Engineer: The target is a Ribonuclease P protein component from Bacteroidota: MVTPRKTFRKHERLTGRDAINALMKEGSAMNDRPLRVVGFLTPAPDGAPARVAFAIPKRHVRSAVDRNRIRRRMREAYRLEKDRWYQALNNAGTRCVWLFIWQSAEIPAYKGVHSKLVRLADRWLRTNLPKG

The starting binder is a nanobody: QVKLQESGGGLVQPGESLTLSCAVSVRGFSRYNLGWYRQAPGKQREMVASIGKSGFALYLDSVKGRFTVSRDNTKNTVKLQMNSLKPEDTAIYYCNAYLVEGDSSLDYWGQGTQVTVSS

The two are predicted to dock like this:
Amino acid sequence: MVTPRKTFRKHERLTGRDAINALMKEGSAMNDRPLRVVGFLTPAPDGAPARVAFAIPKRHVRSAVDRNRIRRRMREAYRLEKDRWYQALNNAGTRCVWLFIWQSAEIPAYKGVHSKLVRLADRWLRTNLPKG
Amino acid sequence: QVKLQESGGGLVQPGESLTLSCAVSVRGFSRYNLGWYRQAPGKQREMVASIGKSGFALYLDSVKGRFTVSRDNTKNTVKLQMNSLKPEDTAIYYCNAYLVEGDSSLDYWGQGTQVTVSS
């Protein structure tokens, strides 16, 4: 079986202090240890239905090398699964912003990062997307 | 009973302005995030503006600078000021209020108000 190529482009990244501040004030949060997601629905109309950032706080993971490894694993899981989340957002007529936050000193295998991120994003969309 | 009632739609010429208003009969209005969506014939519904419980407003790029959303937590209203209207703004406009707590959500919609910008 050949896995389709997936990309993660610049316009899919959450950037800017104002957007981050809005997220922390307006966002709905969900936890699935060791991950937390904060997100909110937005009418941002660029080419991607979601903008995402990945945070690994120094207070949890001191090593920059380890923080970069965790970030790469989260980004890879996102890149591989995003298309079905994007379809759900498009069908609902909305977009979102997401911040995924790593909240553990442990550095799990890629499979563990992938499964937690996927479950958390799926749960967030199930709860937050408009039903009407 | 929660009720959202939009008003202020109508027929206008390009370049003119309209103010949409939505009265939201809900307890705890200040805790809700509010949004305006629109749907043109044959197109998917799209969010055009949102204003969060802390007052932070976001806009669809095609309306940014022309539309302004505001909320009045005393009167339980959300308004959409629509300036410099274009034919492509023609749609039914819907008010939306939602509140998410944990894994639960409340999600309410108005009936819609027609905005028509003549070509």

How does it sit?

Analyst: None of these binders has been made or assayed; structures and outcomes alike are predictions. Numbering is sequential along each chain, with no antibody scheme. In the binder's CDR2, K53 and S54 hydrogen-bond to target E26, F56 lies against A22 and E26, and L58 against F40 and P43. CDR3 follows the target from helical R123 to loop residue K131. Framework M47 and L60 rest around target P43, while R45 and W109 reach the target's terminal G132.

Engineer: Take S54Y/D103R. Binder S54 hydrogen-bonds to target E26, and D103 forms a salt bridge with target R123. Is the pair predicted to strengthen the binder's hold?

Analyst: No, predicted binding gets far weaker. The binder sits differently, with Y54 against target P4, K6 and L80, and R103 without a lasting contact. Two arginines facing each other probably repel, though the bulky tyrosine may contribute.

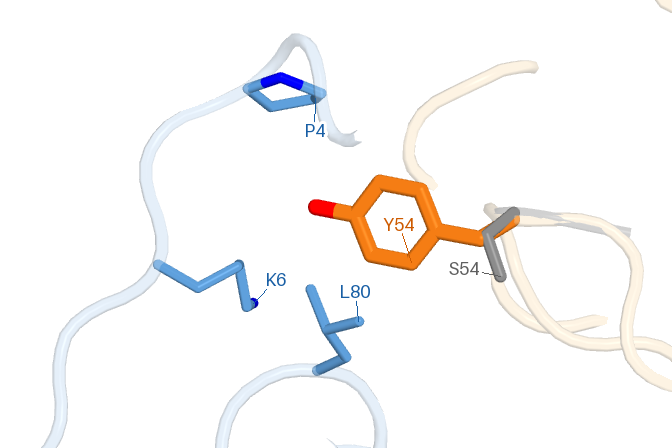
S54Y, with the old binder laid onto the mutant's pose: old side chain gray, new one orange, and target P4, K6 and L80 blue. Each close-up shows one of several predicted models, with close polar atoms joined by dashes; the discussion ignores those that don't recur across predictions.

Engineer: In K53N/G55S, K53 bonds to target E26 through its backbone, and G55 only grazes it. Does predicted affinity stay intact?

Analyst: Yes, it is about the same, and the parent sequence stays. N53 keeps the bond, presumably because it needs no particular side chain, and S55 remains marginal.

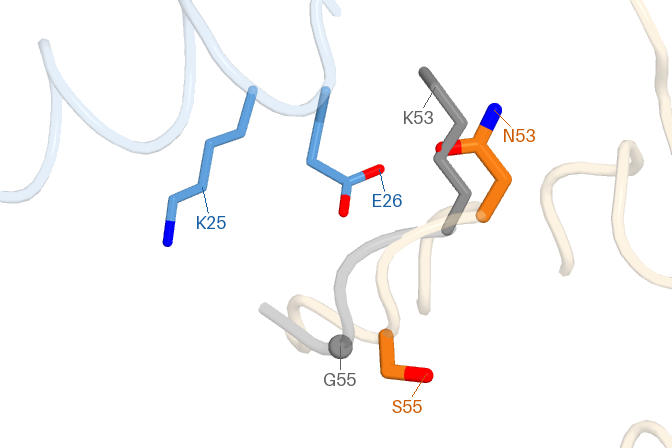
K53N/G55S beside target K25 and E26.

Engineer: Binder Y59 brushes target P43, while D107 lies against target P130 and bonds to the K131 backbone. Would Y59F/D107R be expected to bind better or worse than the parent sequence?

Analyst: Neither; it is predicted to be about the same, and is not kept. F59 stays peripheral. R107 still meets target P130 and bonds to the N128 backbone. Binder Q44 gains bonds to target N90 and N91, while V100 loses target N128 and W109 loses G132, so the changes may cancel.

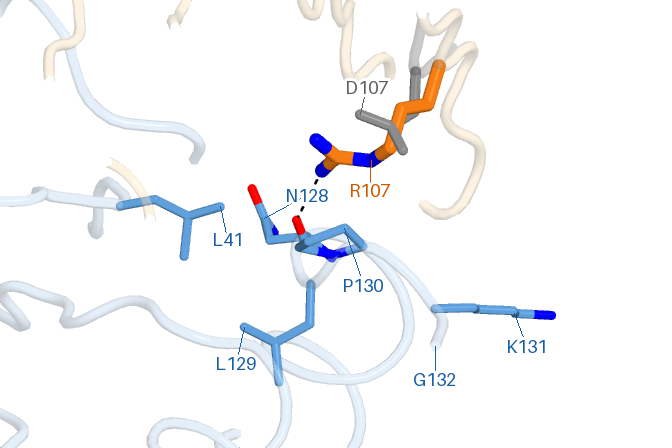
D107R with target N128, P130, K131 and G132.

Engineer: S54 bonds to target E26, and L58 covers target F40 and P43. Does S54R/L58I tighten the modelled grip?

Analyst: No, predicted binding stays roughly where it was, and neither replacement is adopted. R54 keeps a backbone bond to target E26 and adds one to the K25 backbone, while binder G55 also bonds to E26. I58 adds target T42. Either aliphatic side chain seems to suit this nonpolar patch.

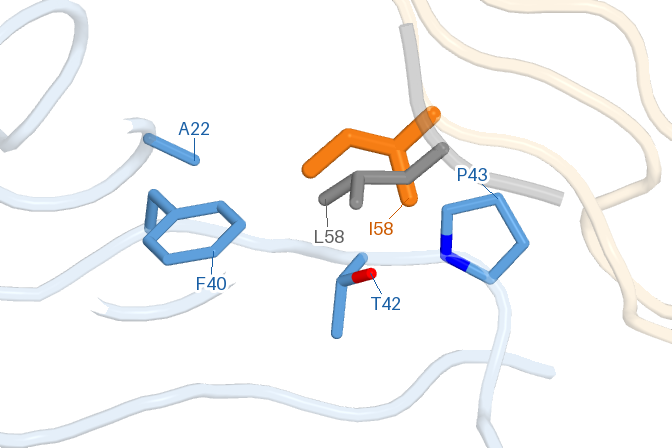
L58I with target A22, F40, T42 and P43.

Engineer: In CDR3, V100 rests on target N128 and S104 skims T127. Does V100L/S104D preserve computed affinity?

Analyst: No, it drops sharply. The mutant cannot be placed reliably on the target, so there are no contacts to explain the loss.

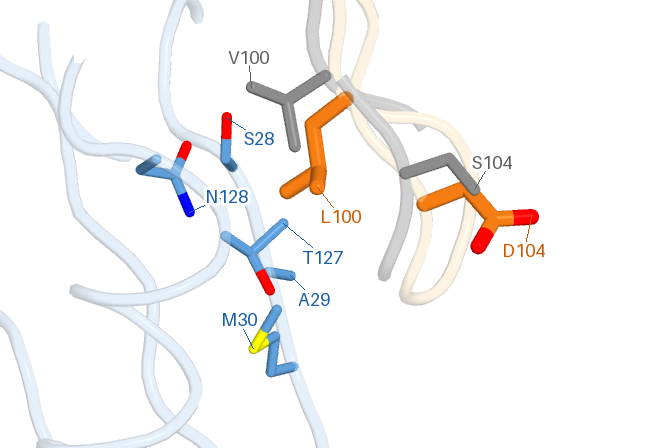
V100L/S104D with target M30, T127 and N128.

Engineer: S54Y/S105I replaces the serine bonded to target E26 and another bonded to target K131 and the T127 backbone. Is it predicted to bind better or worse?

Analyst: Far worse in the prediction, again with no dependable placement. Trading small hydrogen-bonding side chains for bulky ones is a plausible cause, but their effects cannot be separated.

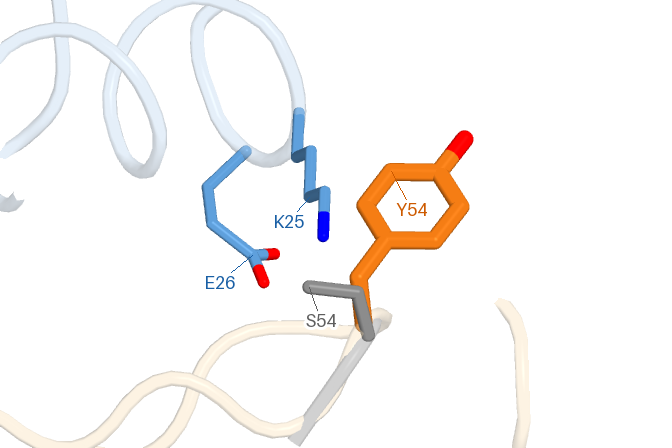
S54Y near target K25 and E26, with the mutant laid onto the earlier design's pose.

Engineer: G52 hardly reaches target E26, and D103 pairs with target R123. Should G52W/D103S be expected to strengthen binding?

Analyst: No, predicted binding weakens. W52 lies against target E26 and F40, but binder K53 and F56 lose their E26 contacts. S103 has a backbone bond to target T127 and no salt bridge. These losses may outweigh the added packing.

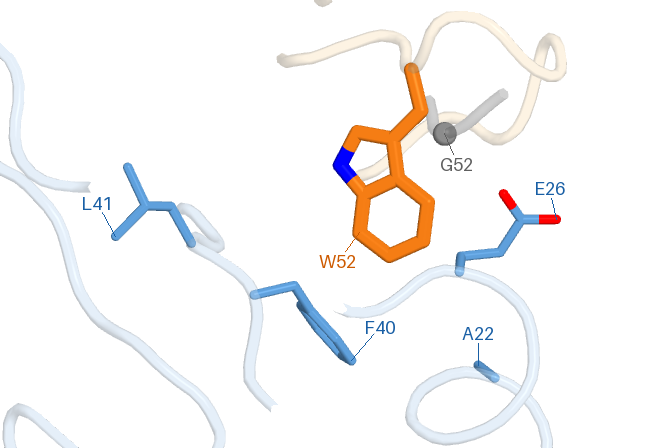
G52W with target A22, E26, F40 and L41.

Engineer: G102 sits at the edge of target M30 and T127, and S104 at the edge of T127. Does G102D/S104A leave modelled affinity intact?

Analyst: No, it drops. Both new residues remain marginal, so contacts do not explain it. The loop may need glycine's backbone freedom.

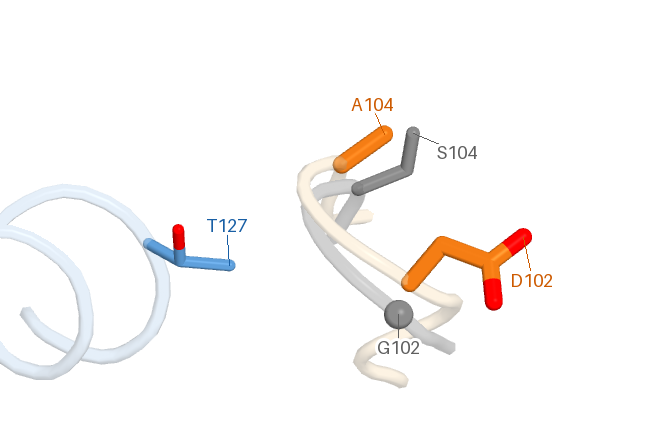
G102D/S104A beside target T127.

Engineer: The parent sequence is still the starting one, where G52 grazes target E26 and Y98 grazes target L41. Would G52F/Y98R be expected to bind better or worse?

Analyst: Better, by prediction, and it becomes the parent sequence. F52 settles against target E26 and F40, while R98 meets target N128 and bonds to its backbone. Binder L58 gains target T42, though K53 loses its E26 bond. The ring plausibly fills space that glycine leaves empty, but either replacement could supply the gain.

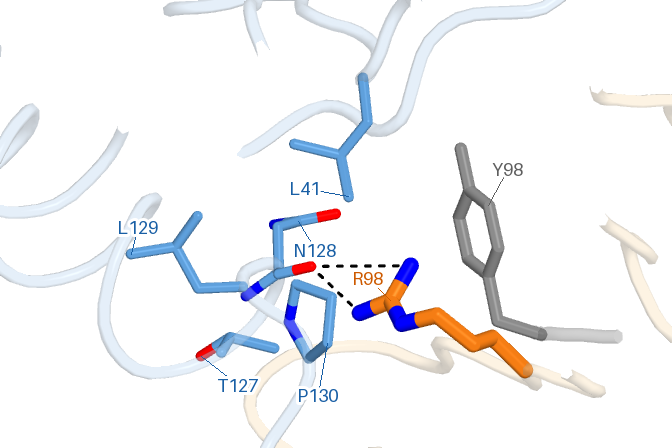
Y98R with target L41, N128 and P130.

Engineer: Now S105 bonds to target T127 and K131, and D107 contacts target P130 and the K131 backbone. Does S105D/D107N strengthen the predicted hold?

Analyst: No, it gets much weaker. D105 forms a salt bridge with target K131 but loses T127, as does the binder's D103 backbone, and N107 makes only glancing contact. Binder Y37 and W109 gain contacts on the target's tail, apparently too little to compensate.

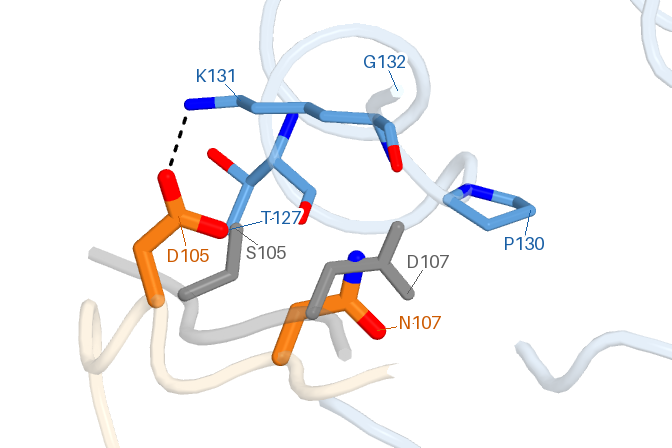
S105D/D107N with target T127, P130, K131 and G132.

Engineer: F52 lies on target E26 and F40, and G102 skirts target M30 and T127. Does computed affinity survive F52L/G102L?

Analyst: No, it falls. L52 keeps both partners and binder F56 gains target F40, but L102 adds little and D103 loses its backbone bond to target T127. That suggests a disturbed CDR3 loop, without clearing L52.

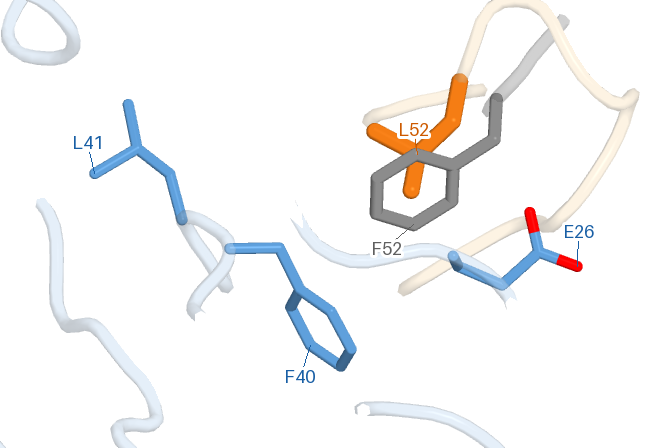
F52L with target E26, F40 and L41.

Engineer: F52H/S54R changes that same phenylalanine and the serine bonded to target E26. Is predicted binding better or worse?

Analyst: Far worse than predicted for the parent sequence. H52 bonds to the target's E26 backbone but leaves F40, while R54 forms a salt bridge with E26. Since S54R is tolerated alongside L58I, lost nonpolar packing at 52 is the likelier cause.

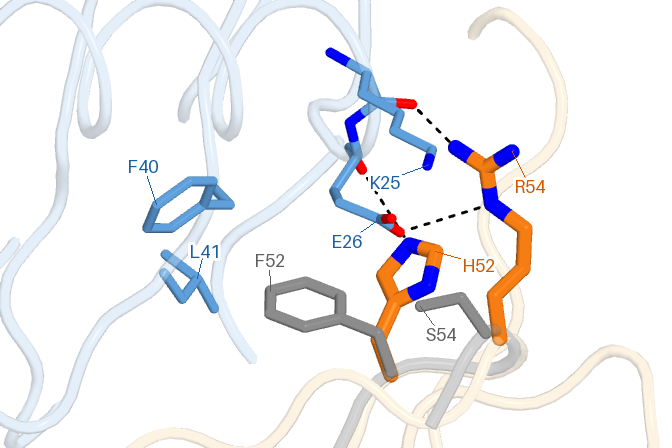
F52H/S54R with target K25, E26, F40 and L41.

Engineer: With F52 on target E26 and F40, and R98 bonded to target N128, does F52M/R98D improve modelled binding?

Analyst: No, it stays about level, so F52 and R98 remain. M52 keeps the same partners, while D98 scarcely reaches target N128. Binder M47 gains target T94 and F56 loses A22. Methionine seems a workable nonpolar substitute, and the arginine's bond looks dispensable.

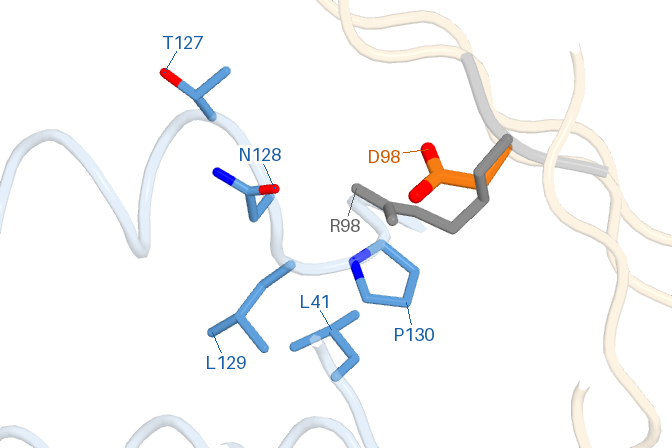
R98D with target L41, N128 and P130.

Engineer: S104 brushes target T127, and S105 bonds to T127 and K131. Does S104R/S105E leave predicted affinity intact?

Analyst: No, it drops. R104 finds no stable partner, and E105 merely lies against target K131. Binder D103 loses its bond to target T127, and R98 its packing against N128. Glutamate may be too long to reproduce serine's hydrogen bonds.

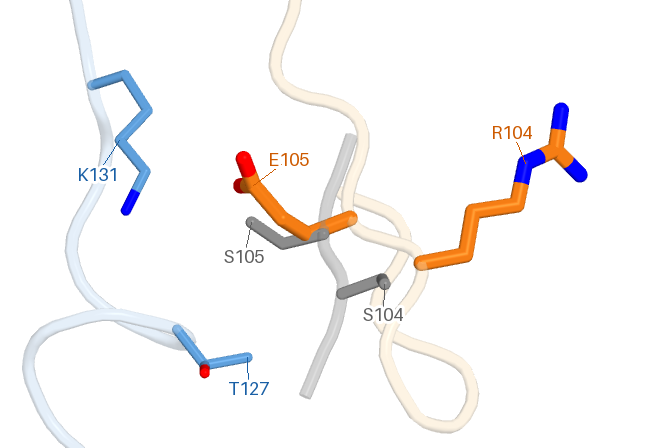
S104R/S105E beside target T127 and K131.

Engineer: G102 lightly touches target M30 and T127, while D103 holds target R123 and T127. Would G102S/D103F be expected to bind better or worse?

Analyst: Worse, by prediction. F103 rests against target R123 but cannot pair with its charge, and binder S105 loses packing against T127. The missing salt bridge probably matters, and the missing glycine may too.

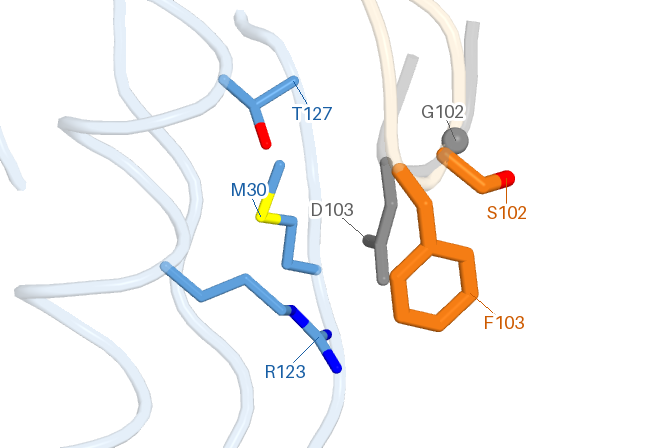
G102S/D103F with target M30, R123 and T127.

Engineer: G102I/D103Y replaces the same peripheral glycine and salt-bridging aspartate. Does it strengthen computed binding?

Analyst: No, it becomes far weaker. I102 stays marginal, and Y103 only skims target R123 and T127. Bulk appears to be no substitute for the charge pair.

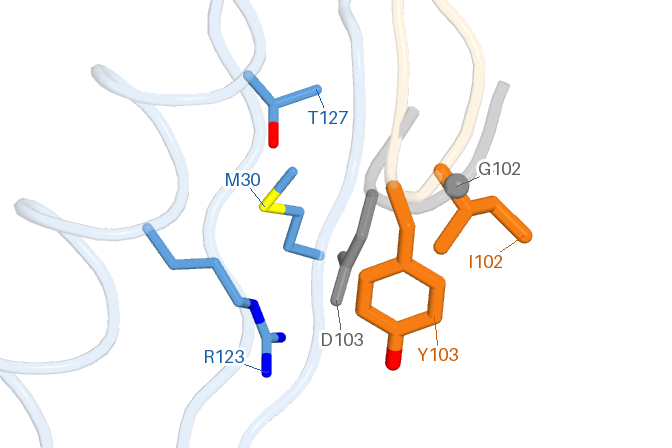
G102I/D103Y with target M30, R123 and T127.

Engineer: In CDR2, F56 lies against target A22 and E26, and A57 has no consistent contact. Does F56R/A57P leave predicted affinity unchanged?

Analyst: No, predicted affinity actually increases, and this becomes the parent sequence. R56 meets the same residues and P57 still has no regular partner, so contacts do not explain the gain. Positive charge may suit acidic target E26, or proline may stiffen the loop.

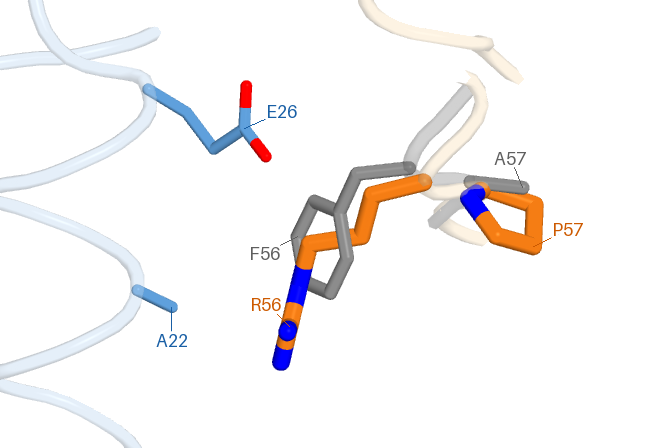
F56R/A57P beside target A22 and E26.

Engineer: Which design comes out best overall?

Analyst: G52F/F56R/A57P/Y98R, with a confidently modelled interface and far better predicted binding than the start: QVKLQESGGGLVQPGESLTLSCAVSVRGFSRYNLGWYRQAPGKQREMVASIFKSGRPLYLDSVKGRFTVSRDNTKNTVKLQMNSLKPEDTAIYYCNARLVEGDSSLDYWGQGTQVTVSS

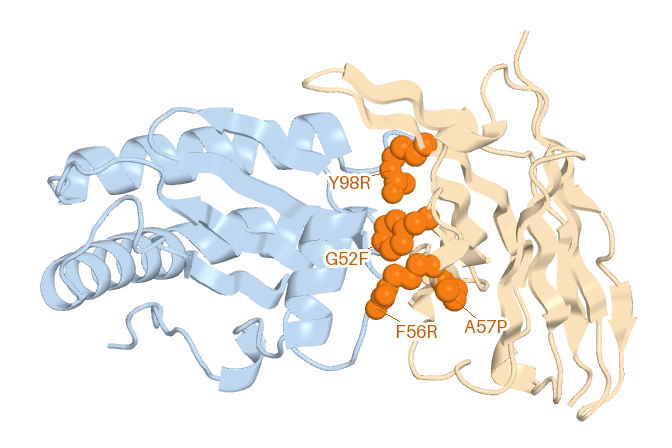
The whole final complex, target pale blue and binder pale orange, with side chains that differ from the start as orange spheres.

Engineer: What does this target want from a binder?

Analyst: Replacements come in pairs, so single-position preferences are inferences. Around target F40, T42 and P43, the predictions favor nonpolar side chains: phenylalanine or perhaps methionine at binder 52, and leucine or isoleucine at 58. Near target E26, they favor R56 with P57, and serine at 54. Framework R45, M47, L60 and W109 also carry contacts but are never varied.

In CDR3, they favor aspartate at 103 facing target R123, a small hydrogen-bonding serine at 105 against target T127, and keeping G102 and S104 beside them. Position 107 accepts aspartate or arginine against target P130, and 98 seems permissive, with no firm contact in the final interface. The predictions argue against tyrosine at 54, histidine at 52 and changes at 102 through 105, where every mutant is predicted to bind worse.